# Substitutions in a minibinder against a Hoeflea DUF6916 protein

Target, a DUF6916 domain-containing protein from Hoeflea: MSADLTVEHFEPLQDRGFTVISADPAQELRLVEVERKGHGERPGGAFSLLWQSSSGAVLPQGIYTMRNEALGEFGVFIVPVGASEAGVRYEAIFA

Starting minibinder, 63 residues: GEKRYKVKINGKEEIVTENELFQIFDYILFKLGLKLSKSAKKKLFLKSAKEYGFDIEISEIVI

Folding the sequences together gives this model.
């Protein structure tokens, strides 16, 4: 399932929910940004994703399994890039 | 089958798929300003990934 993810898979999913099912407890994230980053070998070009959690718990950088109704389950490397009382933001890059 | 890689992230060992490994490469190389083809990413990182200063170590496990 995780092979060949493209920016076009994610653009329609802005503001939709993603669950980090490999975390304990599972974390609920909202996709808040899909940003195109230019050329690359990846179909549709390189892109970045930004998620927002409402949990104060911070997931360390790493590979997690996420689930989303449209995409099913996929593995993704995410990095915490911001934390506040509103929650934590995580970034992934597909290039 | 599919190749798998042993990675050490934050001092903890994991076994990841090639696609997951490439997501690690994508993040690190993009943040370093390096725009590499998929084959160049794999070749470079399999030979010297730890030299980039991330707390990530990588070795290939062939099944």
């Amino acid at each position: 399932m995780s092979a060949d993810l493209t920016v076009e898979h994610f653009e329609p999913l802005q503001d939709r929910g993603f669950t980090v099912i490999s975390a304990d407890p599972a974390q609920e994230l909202r996709l808040v940004e899909v940003e195109r980053k230019g050329h690359g070998e990846r179909p549709g070009g390189a892109f970045s994703l930004l998620w927002q959690s409402s949990s104060g718990a911070v997931l360390p950088q790493g590979i997690y399994t996420m689930r989303n109704e449209a995409l099913g389950e996929f593995g993704v490397f995410i990095v915490p890039v911001g934390a506040s009382e509103a929650g934590v933001r995580y970034e992934a890059i597909f290039a | 089958g599919e190749k798998r890689y042993k990675v050490k992230i934050n001092g903890k060992e994991e076994i990841v798929t090639e696609n997951e490994l490439f997501q690690i490469f994508d993040y690190i190389l993009f943040k370093l300003g390096l725009k590499l083809s998929k084959s160049a990413k794999k070749k470079l990182f399999l030979k010297s990934a730890k030299e980039y200063g991330f707390d990530i170590e990588i070795s290939e496990i062939v099944i």

The site centered on target strand residues I63, F77, V79, I93 and F94, bordered by polar Q61, R42 and E91 and by both chain ends. The binder's first helix lay across it, presenting E20, Q23, I24, D26, Y27, F30 and K31. All structures and binding changes here were computed, not measured. Each round modified the current lead, which was replaced only when predicted binding improved.

## The first helix and neighboring strands

For E20->F/D26->L/K41->L, the model expected binding to fall sharply. Binder E20 had rested on target I63 and G75, while binder D26 formed a salt bridge with target R42. Binder D26 and K41 had both hydrogen-bonded to the target's A95 backbone. The variant could not be placed reliably, perhaps because leucine side chains cannot supply those polar links.

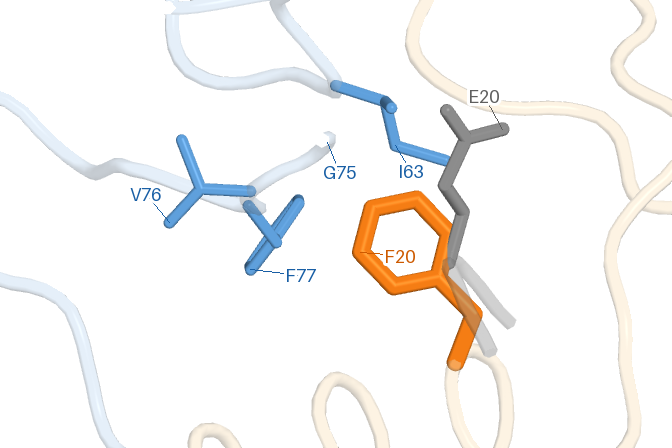
E20->F near target I63, G75 and F77, with the old side chain gray, the new one orange and target residues blue. Throughout, dashed lines are the polar contacts of just the one model drawn; some don't hold up in repeat predictions, and the text doesn't count them.

The predicted interaction between the target and the V16->I/S48->N variant was essentially unaffected. Binder V16 had only grazed target I63, and neither new side chain held a steady contact.

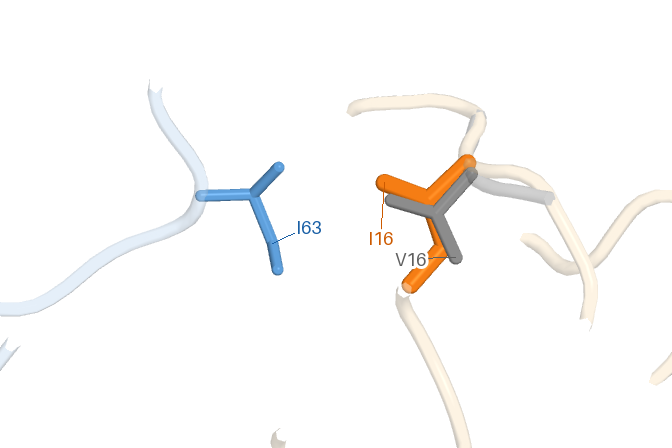
V16->I beside target I63.

With I9->K/D26->E, computed binding came out weaker than for the current lead, and the binding geometry was uncertain. Lysine put a charge where binder I9 had leaned on target Q61 and G62. Glutamate kept the charge that paired with target R42 but added length. Either could have spoiled the fit.

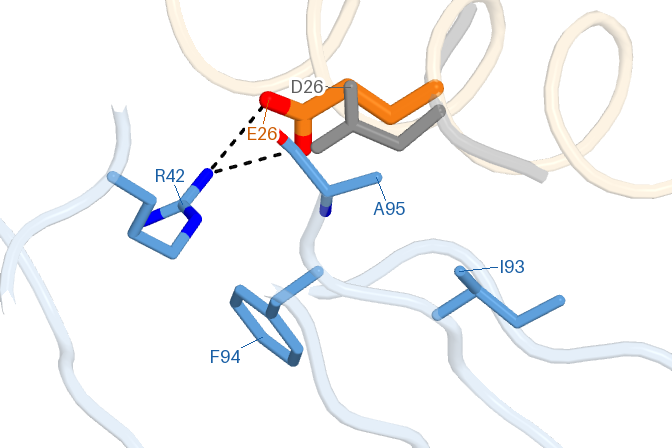
D26->E with target R42, I93, F94 and A95.

Carrying E20->Q/Q23->A/S59->I, the binder was predicted to bind like the current lead. Binder Q20 still covered target I63, and binder position 59 stayed off the interface. Alanine gave up binder Q23's hydrogen bonds to the target backbone at G75 and F77, suggesting that these were dispensable or that their loss was offset.

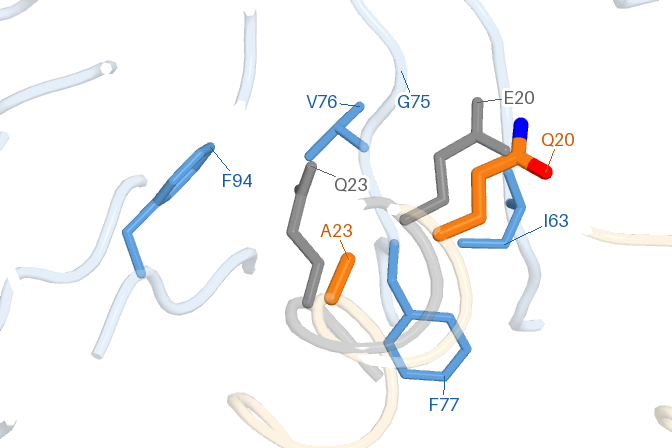
Q23->A and E20->Q against target I63, G75, F77 and F94.

## The polar rim

Predicted affinity went up for N10->D/E14->P/L46->M, which became the current lead. Binder N10, in a loop, had hydrogen-bonded to the backbone of target Q61, and aspartate also bonded to that residue. A carboxylate is a good acceptor for a glutamine amide, but its contribution was not isolated. Binder P14 and M46 made no lasting target contact.

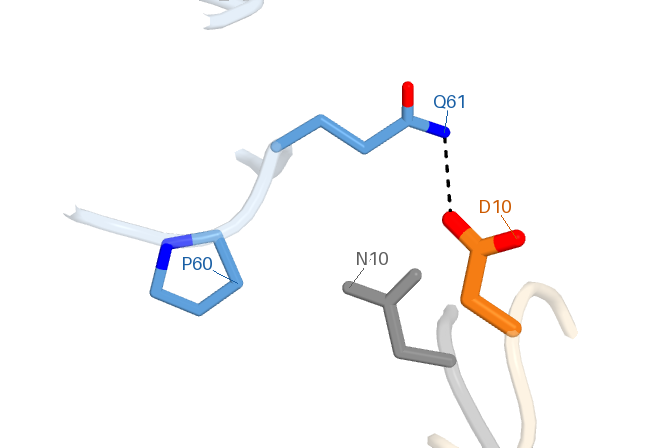
N10->D beside target P60 and Q61.

The modelled interaction with the P14->Q/N19->D/F30->V variant benefited, and all three substitutions were kept. From the binder's second strand, Q14 now lay against target I63 and hydrogen-bonded to its backbone. Binder D19 added a hydrogen bond to target S2, while the smaller V30 retained target I93 but lost K37. The new bonds may have outweighed the loss of binder D26's salt bridge.

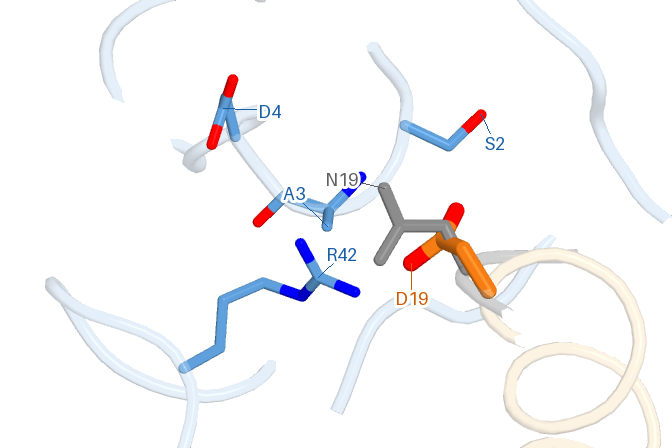
N19->D with target S2, A3, D4 and R42.

## The helix face on the target strands

With E20->Y/I24->W, predicted binding came out far weaker, with no dependable placement. Binder E20 and I24 had sat against target I63, reaching G75 and F77 respectively. Two large rings may have crowded this close approach of helix and sheet.

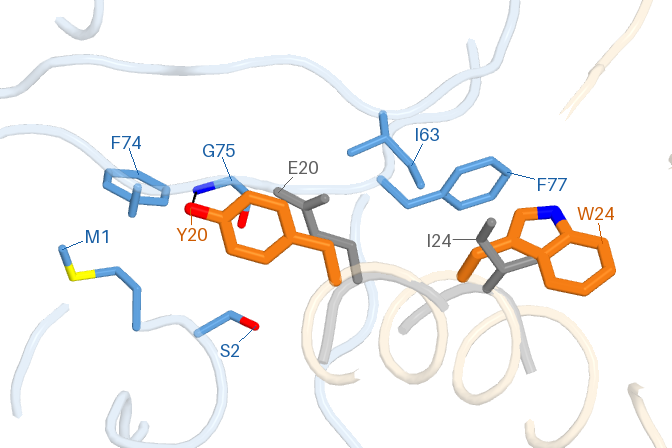
E20->Y and I24->W near target I63, G75 and F77.

Carrying Q23->L/D26->W/Y27->K, the binder was expected to bind far worse than the current lead. Binder Q23 had bonded to target S2, G75 and F77, and binder D26 had touched target A95. Binder Y27 had covered target F77, V79 and I93 while hydrogen-bonding to E91. No trustworthy complex emerged. A charge on that hydrophobic patch and tryptophan's bulk were both plausible causes.

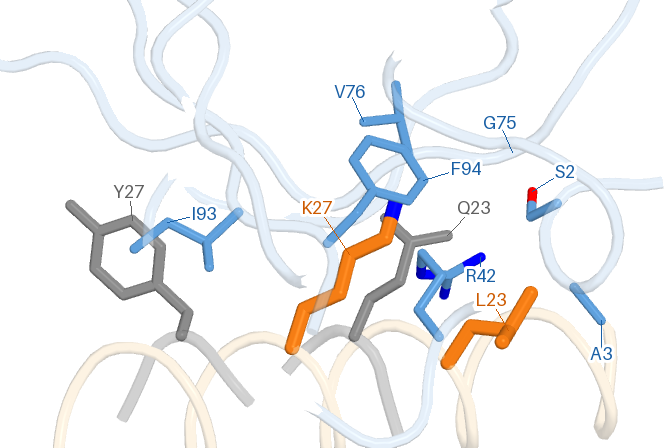
Y27->K and Q23->L, overlaid on the earlier design's pose, with target S2, G75, I93 and F94.

For Y27->M/L36->H, the model expected binding to fall. Binder M27 kept hydrophobic contact with target F77, V79 and I93 but lost the hydrogen bond to E91. In the binder loop, H36 gained contact with target H39, G40 and A95, while binder D19 lost its bonds to target S2 and A3. Tyrosine's ring and hydroxyl may have mattered, though neither substitution was tested alone.

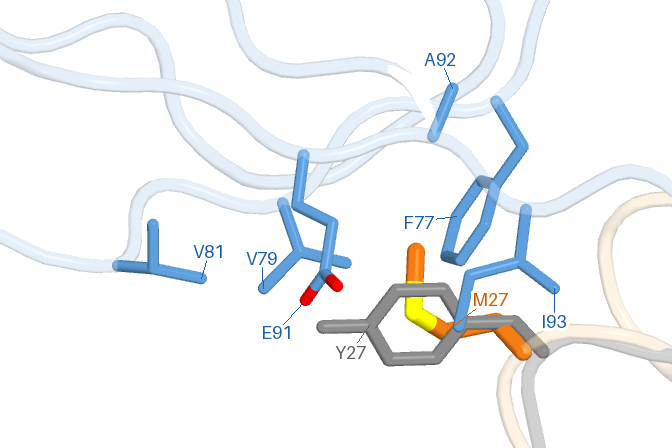
Y27->M among target F77, V79, E91 and I93.

Predicted affinity stayed flat for D19->S/K35->S. Binder S19 preserved the hydrogen bonds to target S2 and A3, so these apparently needed no charge. Binder S35 dropped lysine's bond to the target H39 backbone at no evident cost.

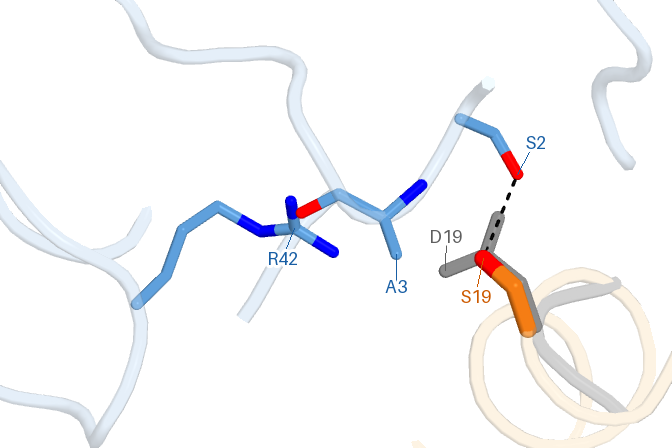
D19->S with target S2, A3 and R42.

For E20->L/I24->V/F54->V, the model expected binding to hold. Binder L20 and V24 between them still covered target I63, G75 and F77, and binder position 54 still only brushed target Q61. The patch seemed to accept modest aliphatic side chains without rewarding them.

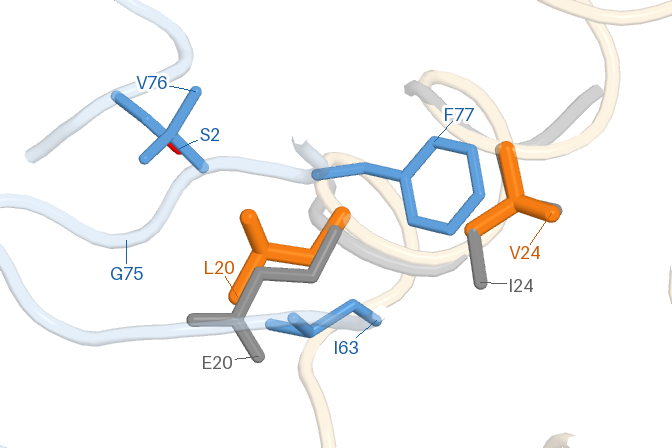
E20->L and I24->V against target I63, G75 and F77.

## The helix ends and their connecting loop

The predicted interaction with the K35->N/A49->I variant benefited greatly, making it the current lead. Binder position 35 traded its bond to the target H39 backbone for a glancing touch on G40, and position 49 remained off the interface. Elsewhere, binder D26 regained its salt bridge to target R42 and contact with F94, while binder D19 lost hydrogen bonds. The helix may have settled differently, but the contacts did not clearly explain so large a gain.

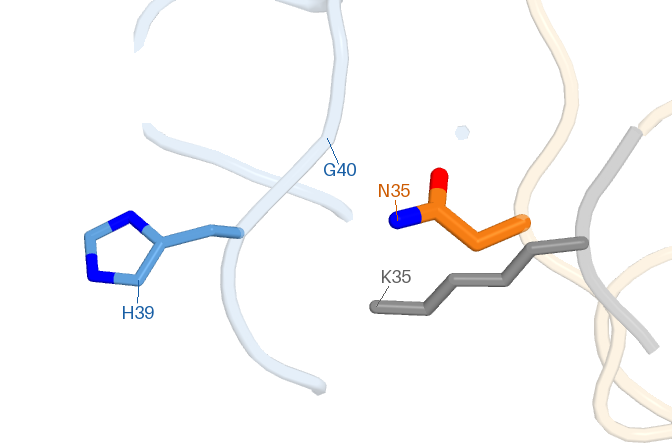
K35->N beside target H39 and G40.

With K6->L/S39->E, computed binding came out about equal to the current lead. Neither binder position had engaged the target. The new E39, in the second helix, sat near the like charge of target E41 without an apparent net penalty.

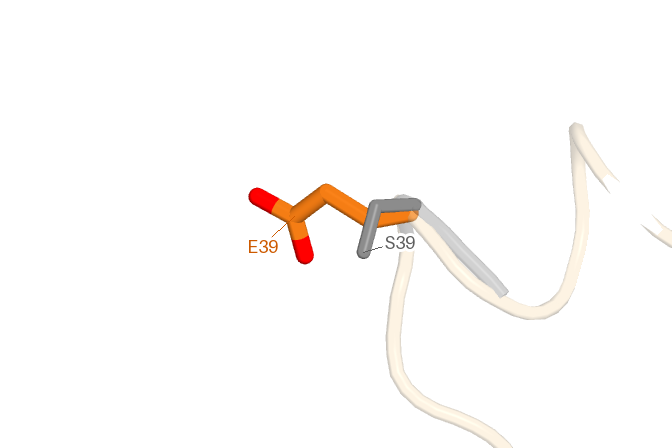
S39->E, with no target residue near enough to draw.

Carrying V30->E/Y52->F, the binder was predicted to bind far worse, and its placement became unreliable. Binder V30 had rested on target I93, whereas binder Y52 had no regular target partner. The likelier cause was the cost of stripping water from a carboxylate beside isoleucine.

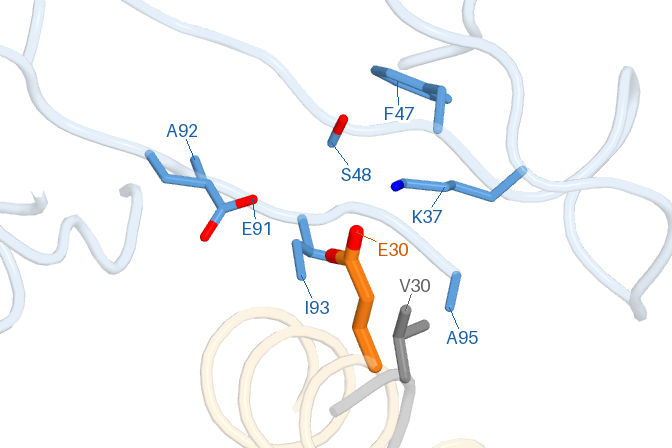
V30->E, overlaid on the earlier design's pose, near target K37, E91 and I93.

Predicted affinity rose for I28->V/K38->R, and both substitutions were kept. Binder position 28 had no steady target contact before or after. Binder K38's backbone hydrogen bond to target E41 gave way to faint contacts with target A3 and E41, which did not explain the gain.

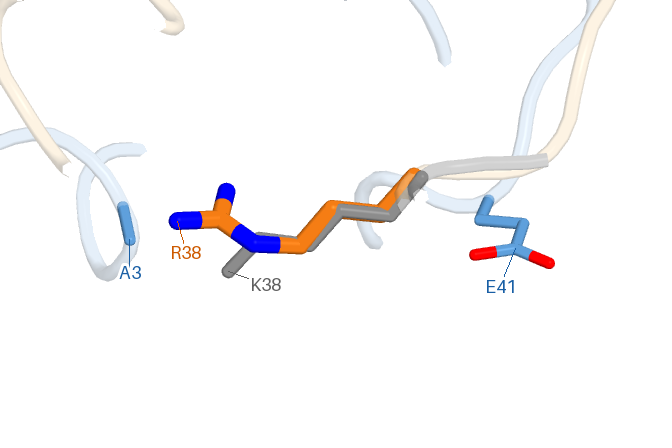
K38->R with target A3 and E41.

For D26->W/K31->Y/S37->H, the model expected binding to fall steeply and found no convincing arrangement. The substitutions removed the charges behind two salt bridges, binder D26 to target R42 and binder K31 to target E91. That probably mattered more than changing binder S37, which had only skimmed target E41.

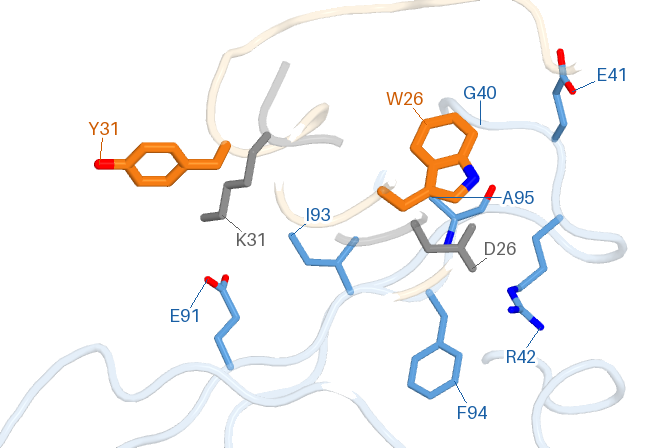
D26->W and K31->Y with target R42, E91, F94 and A95.

## The whole interface

The best design came from the I28->V/K38->R round and was predicted to bind far better than the start. Overall it carried N10->D/E14->Q/N19->D/I28->V/F30->V/K35->N/K38->R/L46->M/A49->I.

Final sequence: GEKRYKVKIDGKEQIVTEDELFQIFDYVLVKLGLNLSRSAKKKLFMKSIKEYGFDIEISEIVI

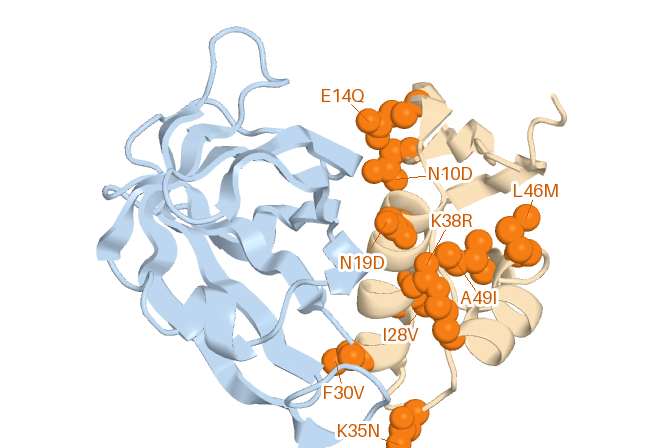
The final complex, with the target pale blue, the binder pale orange and side chains that differ from the start as orange spheres.

The predictions favored a helix with hydrophobic contacts at its center and matched charges beside them. Binder Y27 covered target F77, V79 and I93 and bonded to E91, flanked by compact hydrophobic residues at binder positions 24 and 30. Binder D26 and K31 paired with target R42 and E91. Every variant replacing D26 fared worse, even with glutamate, though each carried other substitutions. At the rim, hydrogen-bonding side chains at binder positions 10 and 14, facing target Q61 and I63, accompanied predicted gains, while binder positions 19, 20 and 23 tolerated some small or medium replacements.

The predictions disfavored variants with aromatic bulk at binder positions 20, 24 or 26, without tyrosine at 27, or with a charge at 27 or 30 against the target's hydrophobic patch.